# An antibody against RelG, one mutation at a time

A phenylalanine sits on a loop of our target, the toxin RelG from unclassified Bacteroidales, offering its ring to an antibody Fv. The rest of the site includes a helical face and a trio of arginines on strands. All structures and outcomes here are computed rather than measured, and real binding may differ.

Target: MYNVIFSKKAEKMLNKLPNDYYRLIKRHISSLEQNPRPFGYCKLVGSDDKYRIRTGDYRVVYSIKDDVLTVKVIKIDHRSEVYRV

Starting antibody: VH: DVQLQESGPSLVKPSQTLSLTCSVTGDFDSGDPWSWIRKFPGNRLEYMGYVASDGRTAYNPSLKSRISITRDTSKNQYYLDLNSVTTEDTATYYCANFDGPYWGQGTLVTVSA VL: DIVLTQSPATLSVTPGNSVSLSCRASQSVSFWLHWYQQKSHESPRLLIKYINFRESGIPSRFSGSGSGTDFTLSINSVETEDFGMYFCQQGHKLPMTFGGGTKLEIK

Predicted starting complex, target first:
């Protein structure tokens, strides 16, 4: 089981979402505890440790540290904003 | 305003390789995985597999020895190769982004001698 | 393979009435259950994803419910454009599978 932790940025975004998106995204993030590499995940280009999953119109960017069984949710953005650096 | 168009031959002979191209235009998320799905006569849908943005694939195990799904990011194109086809591979073939909503119009491929 | 069994196979309804379409999985698909509509000569159209999350642009008369192995697509006040095939699809385990479909037709 992976332990899932959140950045402050991710927590703030999560709390701003409409209720239906909040529940959906929480459900997807909770599933990462058992499988941090679900079907449809993507590894971010130019990163060794950052991954992305889709959740409706939002993207969840996270990192995986397998040696300590930890997933850190880095940010949650609308799909058009995830590619901004 | 995303459009997908399947292209390739409509008739393929048994034992040959079925090769299809999906061309994607518009404001799509190039980081999304892209899937191939087929619909057999009689309305049965089969999920064939997908290719992720990093080149990883996930294939239906029933097709694993015959299927290849690849992508060319410079052309915004996704490819399906299905080897050693039989008449049972006659179907309408669709490309789609991984959990929707974008689907191509489909292309009917008939496998016949 | 996870088998998705849809019932009924055909559902006849007068426009204006409400219907429910069933999808039952042979084992749990968690929340990875989606619904598609397909009309004659068209590609599938995503209606509902993740049990109950309506895709953008889908009319509010469509809704989904259920959990684990037992799922329902509901259409309140069916309109004439709603007639066609409806499929459920699971994305929980490989191979991802579709149900056999329910045909919604005019009574």
């Amino acid at each position: 089981m992976y332990n899932v932790i959140f950045s402050k940025k991710a927590e703030k975004m999560l709390n701003k979402l409409p209720n239906d998106y909040y529940r959906l995204i929480k459900r997807h993030i909770s599933s990462l505890e058992q499988n941090p590499r679900p079907f449809g995940y993507c590894k971010l280009v130019g990163s060794d440790d950052k991954y992305r999953i889709r959740t409706g119109d939002y993207r969840v960017v996270y990192s995986i540290k397998d040696d300590v069984l930890t997933v850190k949710v880095i940010k949650i953005d609308h799909r058009s904003e995830v590619y901004r650096v | 305003d995303v459009q997908l168009q399947e292209s390739g031959p409509s008739l393929v002979k048994p034992s040959q390789t079925l090769s299809l191209t999906c061309s994607v235009t518009g404001d799509f998320d190039s980081g999304d995985p892209w899937s191939w799905i087929r619909k057999f006569p009689g309305n049965r849908l089969e999920y064939m597999g997908y290719v992720a943005s990093d080149g990883r694939t996930a294939y239906n195990p029933s097709l694993k020895s015959r299927i290849s799904i690849t992508r060319d990011t410079s052309k915004n194109q996704y490819y399906l190769d299905l080897n050693s086809v039989t008449t049972e591979d006659t179907a309408t073939y669709y490309c789609a982004n991984f959990d929707g909503p974008y689907w191509g119009q489909g292309t009917l491929v008939t496998v016949s001698a | 393979d996870i088998v998705l069994t849809q019932s009924p196979a055909t559902l006849s309804v007068t426009p204006g009435n409400s219907v429910s379409l069933s999808c039952r999985a042979s084992q749990s698909v968690s929340f990875w259950l989606h619904w598609y509509q397909q009309k004659s000569h068209e590609s599938p159209r995503l209606l509902i994803k993740y049990i109950n999350f309506r895709e953008s642009g889908i009319p509010s008369r469509f809704s989904g419910s259920g959990s684990g192995t037992d799922f329902t697509l509901s259409i309140n006040s069916v309109e004439t454009e709603d007639f066609g095939m409806y499929f459920c699809q699971q994305g929980h385990k490989l191979p991802m599978t579709f149900g056999g479909g329910t045909k919604l037709e005019i009574k």

Numbering runs sequentially along each chain, not by an antibody scheme. Each candidate adds one mutation to the baseline, the best design so far.

## From R79 to the helical face

We begin with heavy-chain Y102H in CDR-H3, where tyrosine hydrogen-bonds to the target's R79. Under this mutation, the predicted interface becomes neither stronger nor weaker. Histidine makes no steady contact, so the bond seems dispensable. The baseline stays.

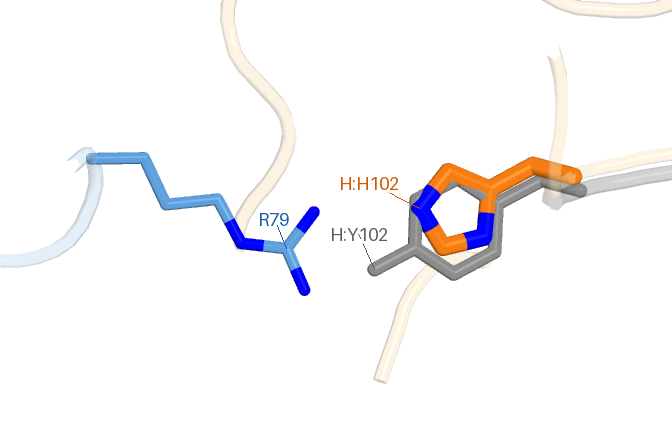
Heavy-chain Y102H near R79, with the old side chain gray, the new one orange and target residues blue. Each close-up shows one of several predicted models, with close polar atoms joined by dashes; the text goes by what most predictions agree on, which may be fewer bonds.

Light-chain F53T replaces a CDR-L2 ring that rests against the target's D20, Y21 and L24. Predicted binding drops sharply. The antibody has no reliable placement, so contacts cannot be read, but threonine is probably too small to cover this patch.

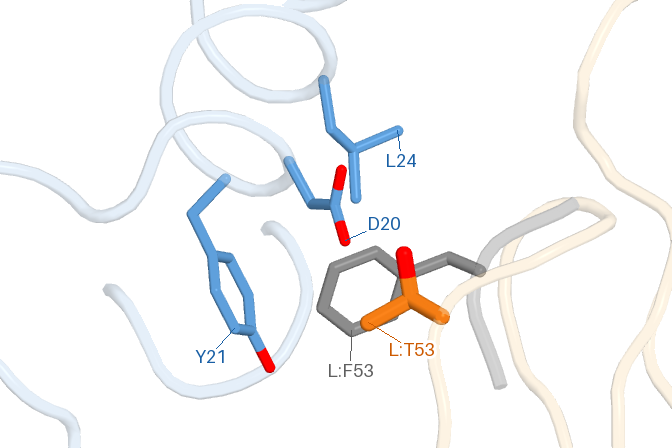
Light-chain F53T beside the target's D20, Y21 and L24.

In CDR-L1, light-chain F31S swaps out a ring lying across the target's R27, H28 and S31. With serine present, the modelled hold loosens greatly. Again the placement is uncertain; the antibody likely needs the ring's broad contact with the helix.

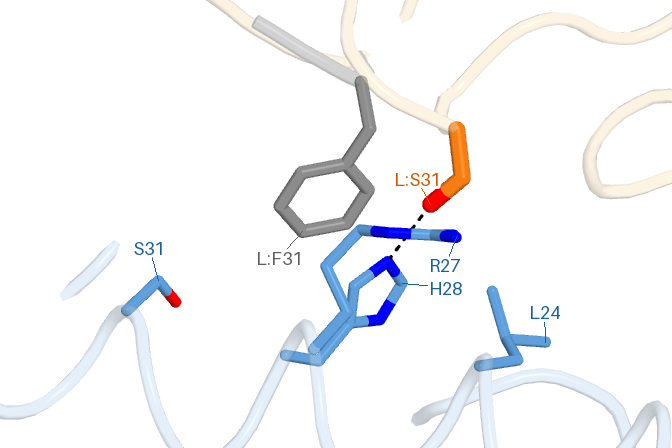
Light-chain F31S with the target's L24, R27, H28 and S31.

Light-chain F53I offers a branched hydrocarbon in place of the ring on the target's D20, Y21 and L24. The predicted interface becomes far weaker, with no trustworthy binding arrangement. Hydrophobicity alone appears insufficient, and the ring's size or flatness may matter.

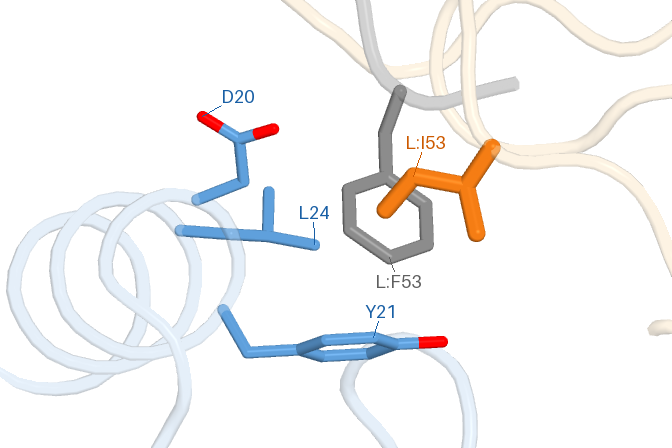
Light-chain F53I beside the target's D20, Y21 and L24.

Light-chain W32R changes a CDR-L1 tryptophan that leans on the target's H28. Predicted binding rises. Arginine hydrogen-bonds to the target's S31, suggesting that a long hydrogen-bond donor suits this spot better than a bulky ring. W32R enters the baseline.

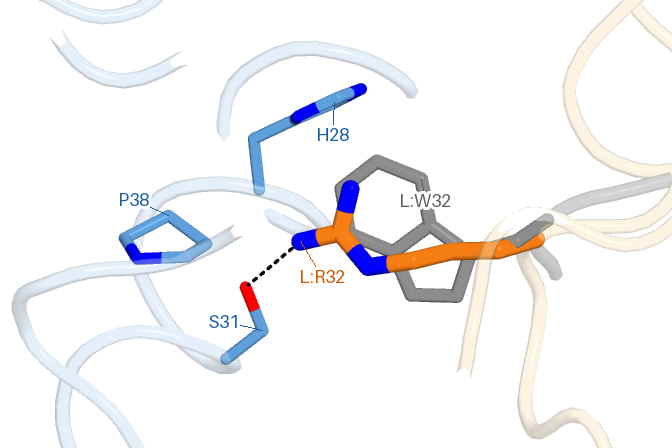
Light-chain W32R near the target's H28, S31 and P38.

## The F39 loop and the helix

The target's loop phenylalanine is F39, and light-chain M96L alters a CDR-L3 methionine nestled against it. With leucine present, the modelled hold stays about the same. Leucine only grazes F39. Light-chain N52 gains a hydrogen bond to the target's R27, while heavy-chain D32 loses its salt bridge to R59. These shifts may offset one another, and we keep methionine.

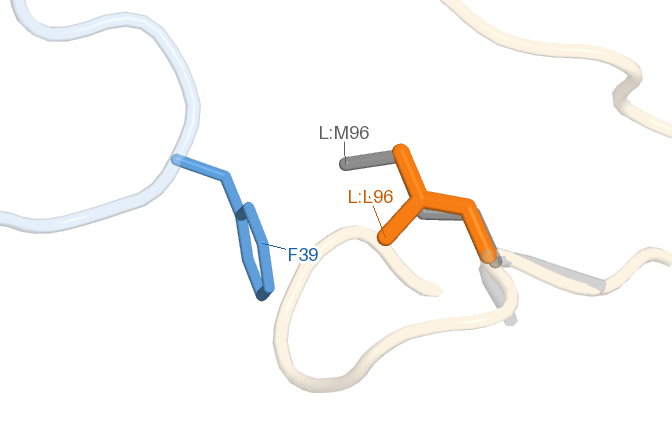
Light-chain M96L beside the target's F39.

Light-chain F53S puts a small polar group where the ring meets the target's D20, Y21 and L24. The predicted interface becomes much weaker. Serine just brushes L24. Together with threonine and isoleucine, it points to a need for a large aromatic surface.

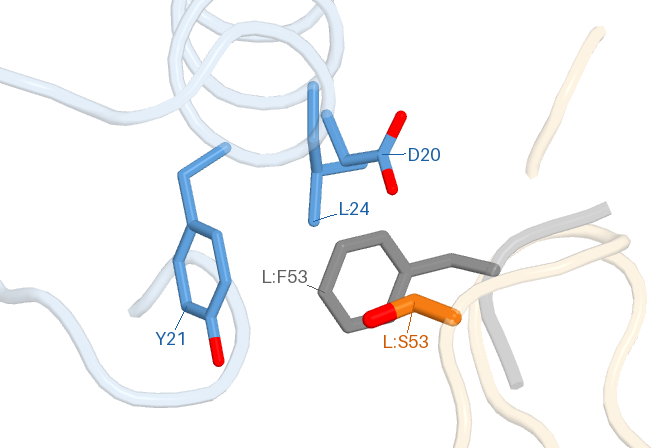
Light-chain F53S beside the target's D20, Y21 and L24.

Heavy-chain F98T changes a CDR-H3 residue that covers the target's F39 and G40 and makes a backbone hydrogen bond to R54. Predicted binding drops. Threonine retains only the F39 contact. Heavy-chain P33 also loses its contact with the target's C42, and heavy-chain Y50 its hydrogen bond to the G40 backbone. The ring probably helps seat the whole loop, so it stays.

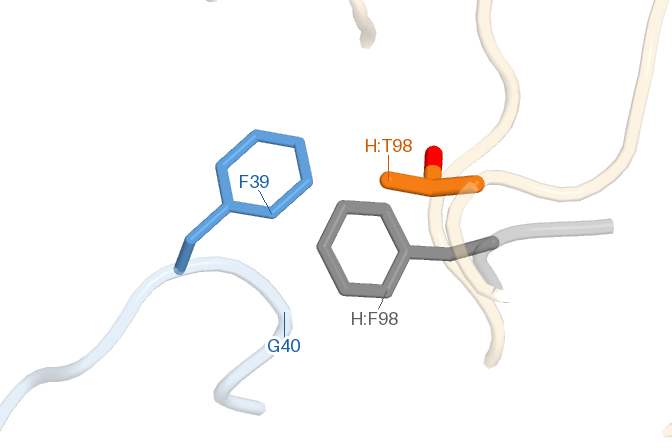
Heavy-chain F98T against the target's F39 and G40.

## The arginine cluster, S31 and C42

Heavy-chain D29G removes a CDR-H1 aspartate that forms salt bridges with the target's R52 and R59 and rests on Y83. With glycine there, the modelled hold is roughly unchanged. Glycine scarcely reaches R59, and heavy-chain D32 loses its bridge to R52. The contacts do not explain why these losses cost so little. The baseline keeps D29.

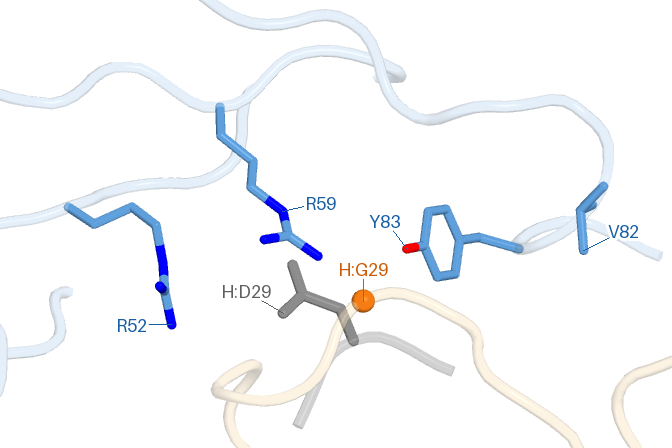
Heavy-chain D29G among the target's R52, R59, V82 and Y83.

Light-chain R32K exchanges the arginine bonded to the target's S31 for another positive residue. The predicted interface becomes weaker. Lysine loses the bond and only skims the target's P38, so charge alone seems not to be enough.

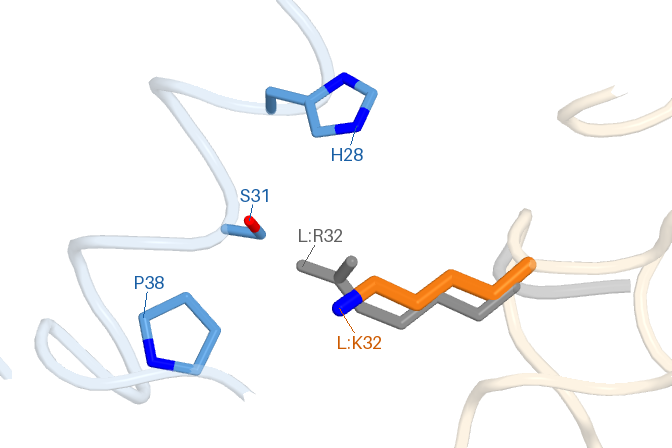
Light-chain R32K near the target's H28, S31 and P38.

Heavy-chain S53G trims a CDR-H2 serine in faint contact with the target's C42 and K43. Predicted binding rises. Glycine hardly meets C42, but neighboring heavy-chain D54 now settles against it. Meanwhile, heavy-chain P33 loses its C42 contact and heavy-chain G100 its backbone hydrogen bond to the target's R54. Glycine's flexibility may let CDR-H2 fit more closely. S53G joins W32R in the baseline.

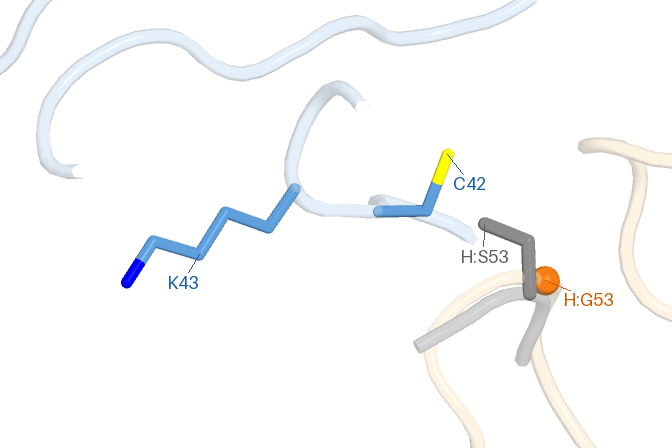
Heavy-chain S53G beside the target's C42 and K43.

Heavy-chain D32Y replaces the CDR-H1 aspartate that bridges the target's R52, R54 and R59 and also lies against R54. With tyrosine present, the modelled hold loosens. The ring still touches R54, but all three salt bridges vanish, as does a backbone hydrogen bond from heavy-chain D27 to the target's R79. A neutral ring is likely a poor substitute for an acid amid so much positive charge. We retain aspartate.

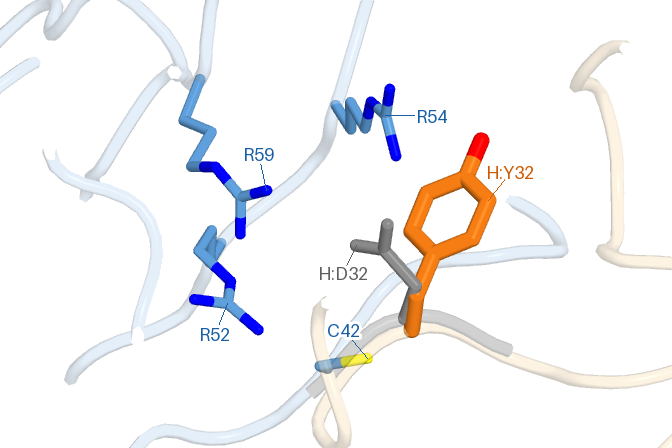
Heavy-chain D32Y with the target's C42, R52, R54 and R59.

Light-chain R32Q tries a neutral amide in place of the arginine bonded to the target's S31. The predicted interface becomes weaker. Glutamine finds no lasting partner. Like lysine, it can donate hydrogen bonds, so arginine's advantage probably lies in its reach and geometry.

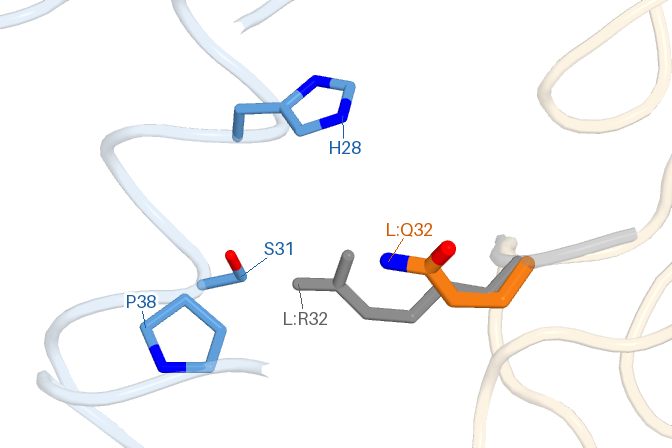
Light-chain R32Q near the target's H28, S31 and P38.

## Around F39, G40 and G56

Light-chain K93R changes a CDR-L3 lysine that merely brushes the target's F39. Predicted binding stays level. Arginine makes the same faint contact, as might be expected at a peripheral position, and is not carried forward.

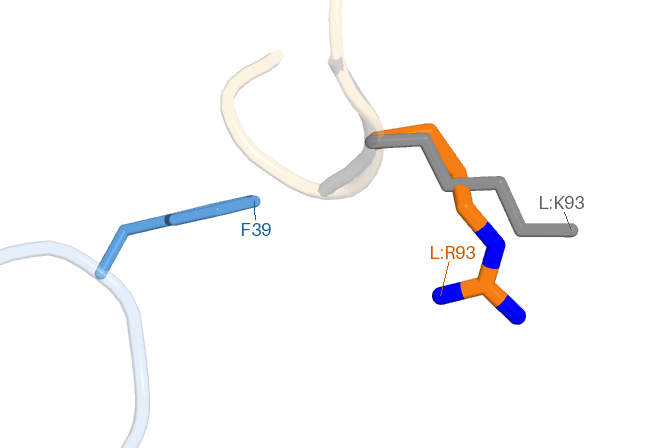
Light-chain K93R near the target's F39.

Heavy-chain P33S replaces a CDR-H1 proline resting on the target's G40. With serine present, the modelled hold changes little. Serine only grazes G40, and heavy-chain D32 no longer lies snugly against the target's R54. Both contacts appear minor, and the baseline stands.

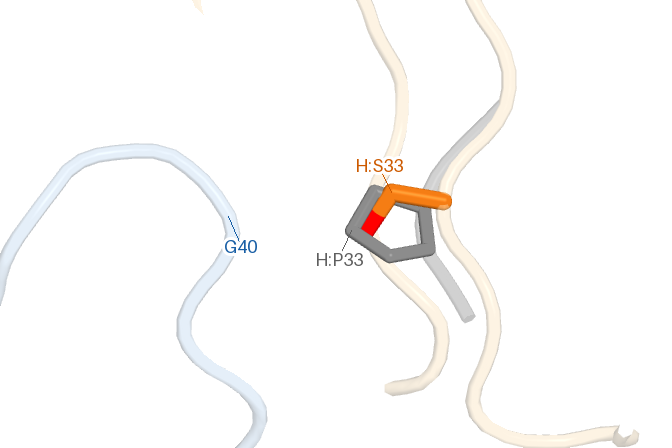
Heavy-chain P33S beside the target's G40.

Light-chain K49Y alters a framework lysine that lightly touches the target's G56. The predicted interface becomes far weaker. Tyrosine presses against G56, and heavy-chain P33 regains the target's C42. However, three heavy-chain contacts with the target disappear: D27's backbone bond to R79, D32's packing against R54 and Y50's against F39. The bulky ring may nudge the antibody out of position, so lysine stays.

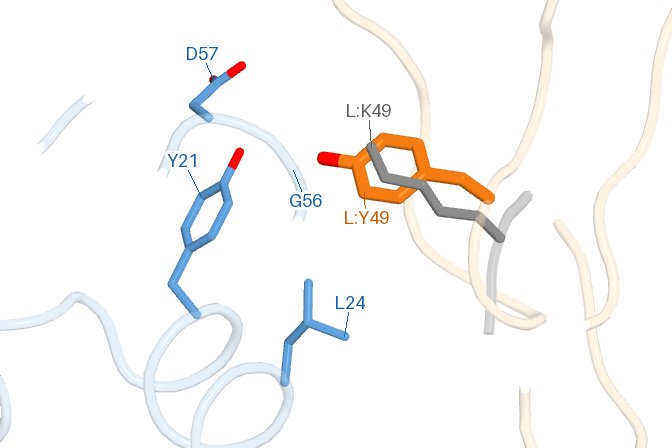
Light-chain K49Y with the target's Y21, L24, G56 and D57.

## The whole interface

The best design carries light-chain W32R and heavy-chain S53G. Its predicted binding is far better than the starting antibody's, although the modelled interface is only moderately certain.

Final antibody: VH: DVQLQESGPSLVKPSQTLSLTCSVTGDFDSGDPWSWIRKFPGNRLEYMGYVAGDGRTAYNPSLKSRISITRDTSKNQYYLDLNSVTTEDTATYYCANFDGPYWGQGTLVTVSA VL: DIVLTQSPATLSVTPGNSVSLSCRASQSVSFRLHWYQQKSHESPRLLIKYINFRESGIPSRFSGSGSGTDFTLSINSVETEDFGMYFCQQGHKLPMTFGGGTKLEIK

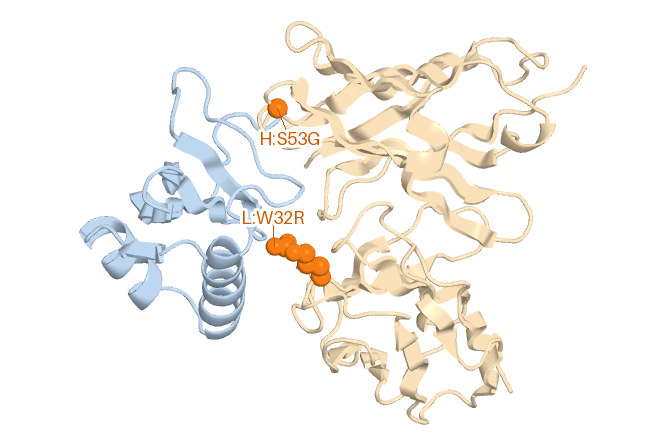
The final complex, with RelG pale blue, the antibody pale orange and the side chains of light-chain W32R and heavy-chain S53G as orange spheres.

## What RelG wants

On the helical face, the predictions favor two aromatic anchors: light-chain F53 over the target's D20, Y21 and L24, and light-chain F31 over R27, H28 and S31. Alongside them, light-chain R32 supplies a hydrogen bond to the target's S31 that tryptophan, lysine and glutamine do not.

At the target's loop, they favor the ring of heavy-chain F98 against F39 and G40, plus glycine at heavy-chain position 53, next to the D54 that meets C42 and K43. The target's R52, R54 and R59 call for an acid at heavy-chain position 32.

The changes to avoid, on these predictions, are shrinking any of the three phenylalanines, trading that acid for tyrosine, and placing tyrosine at light-chain position 49. Heavy-chain positions 29, 33 and 102 and light-chain positions 93 and 96 each tolerate the one substitution tried, with no clear gain.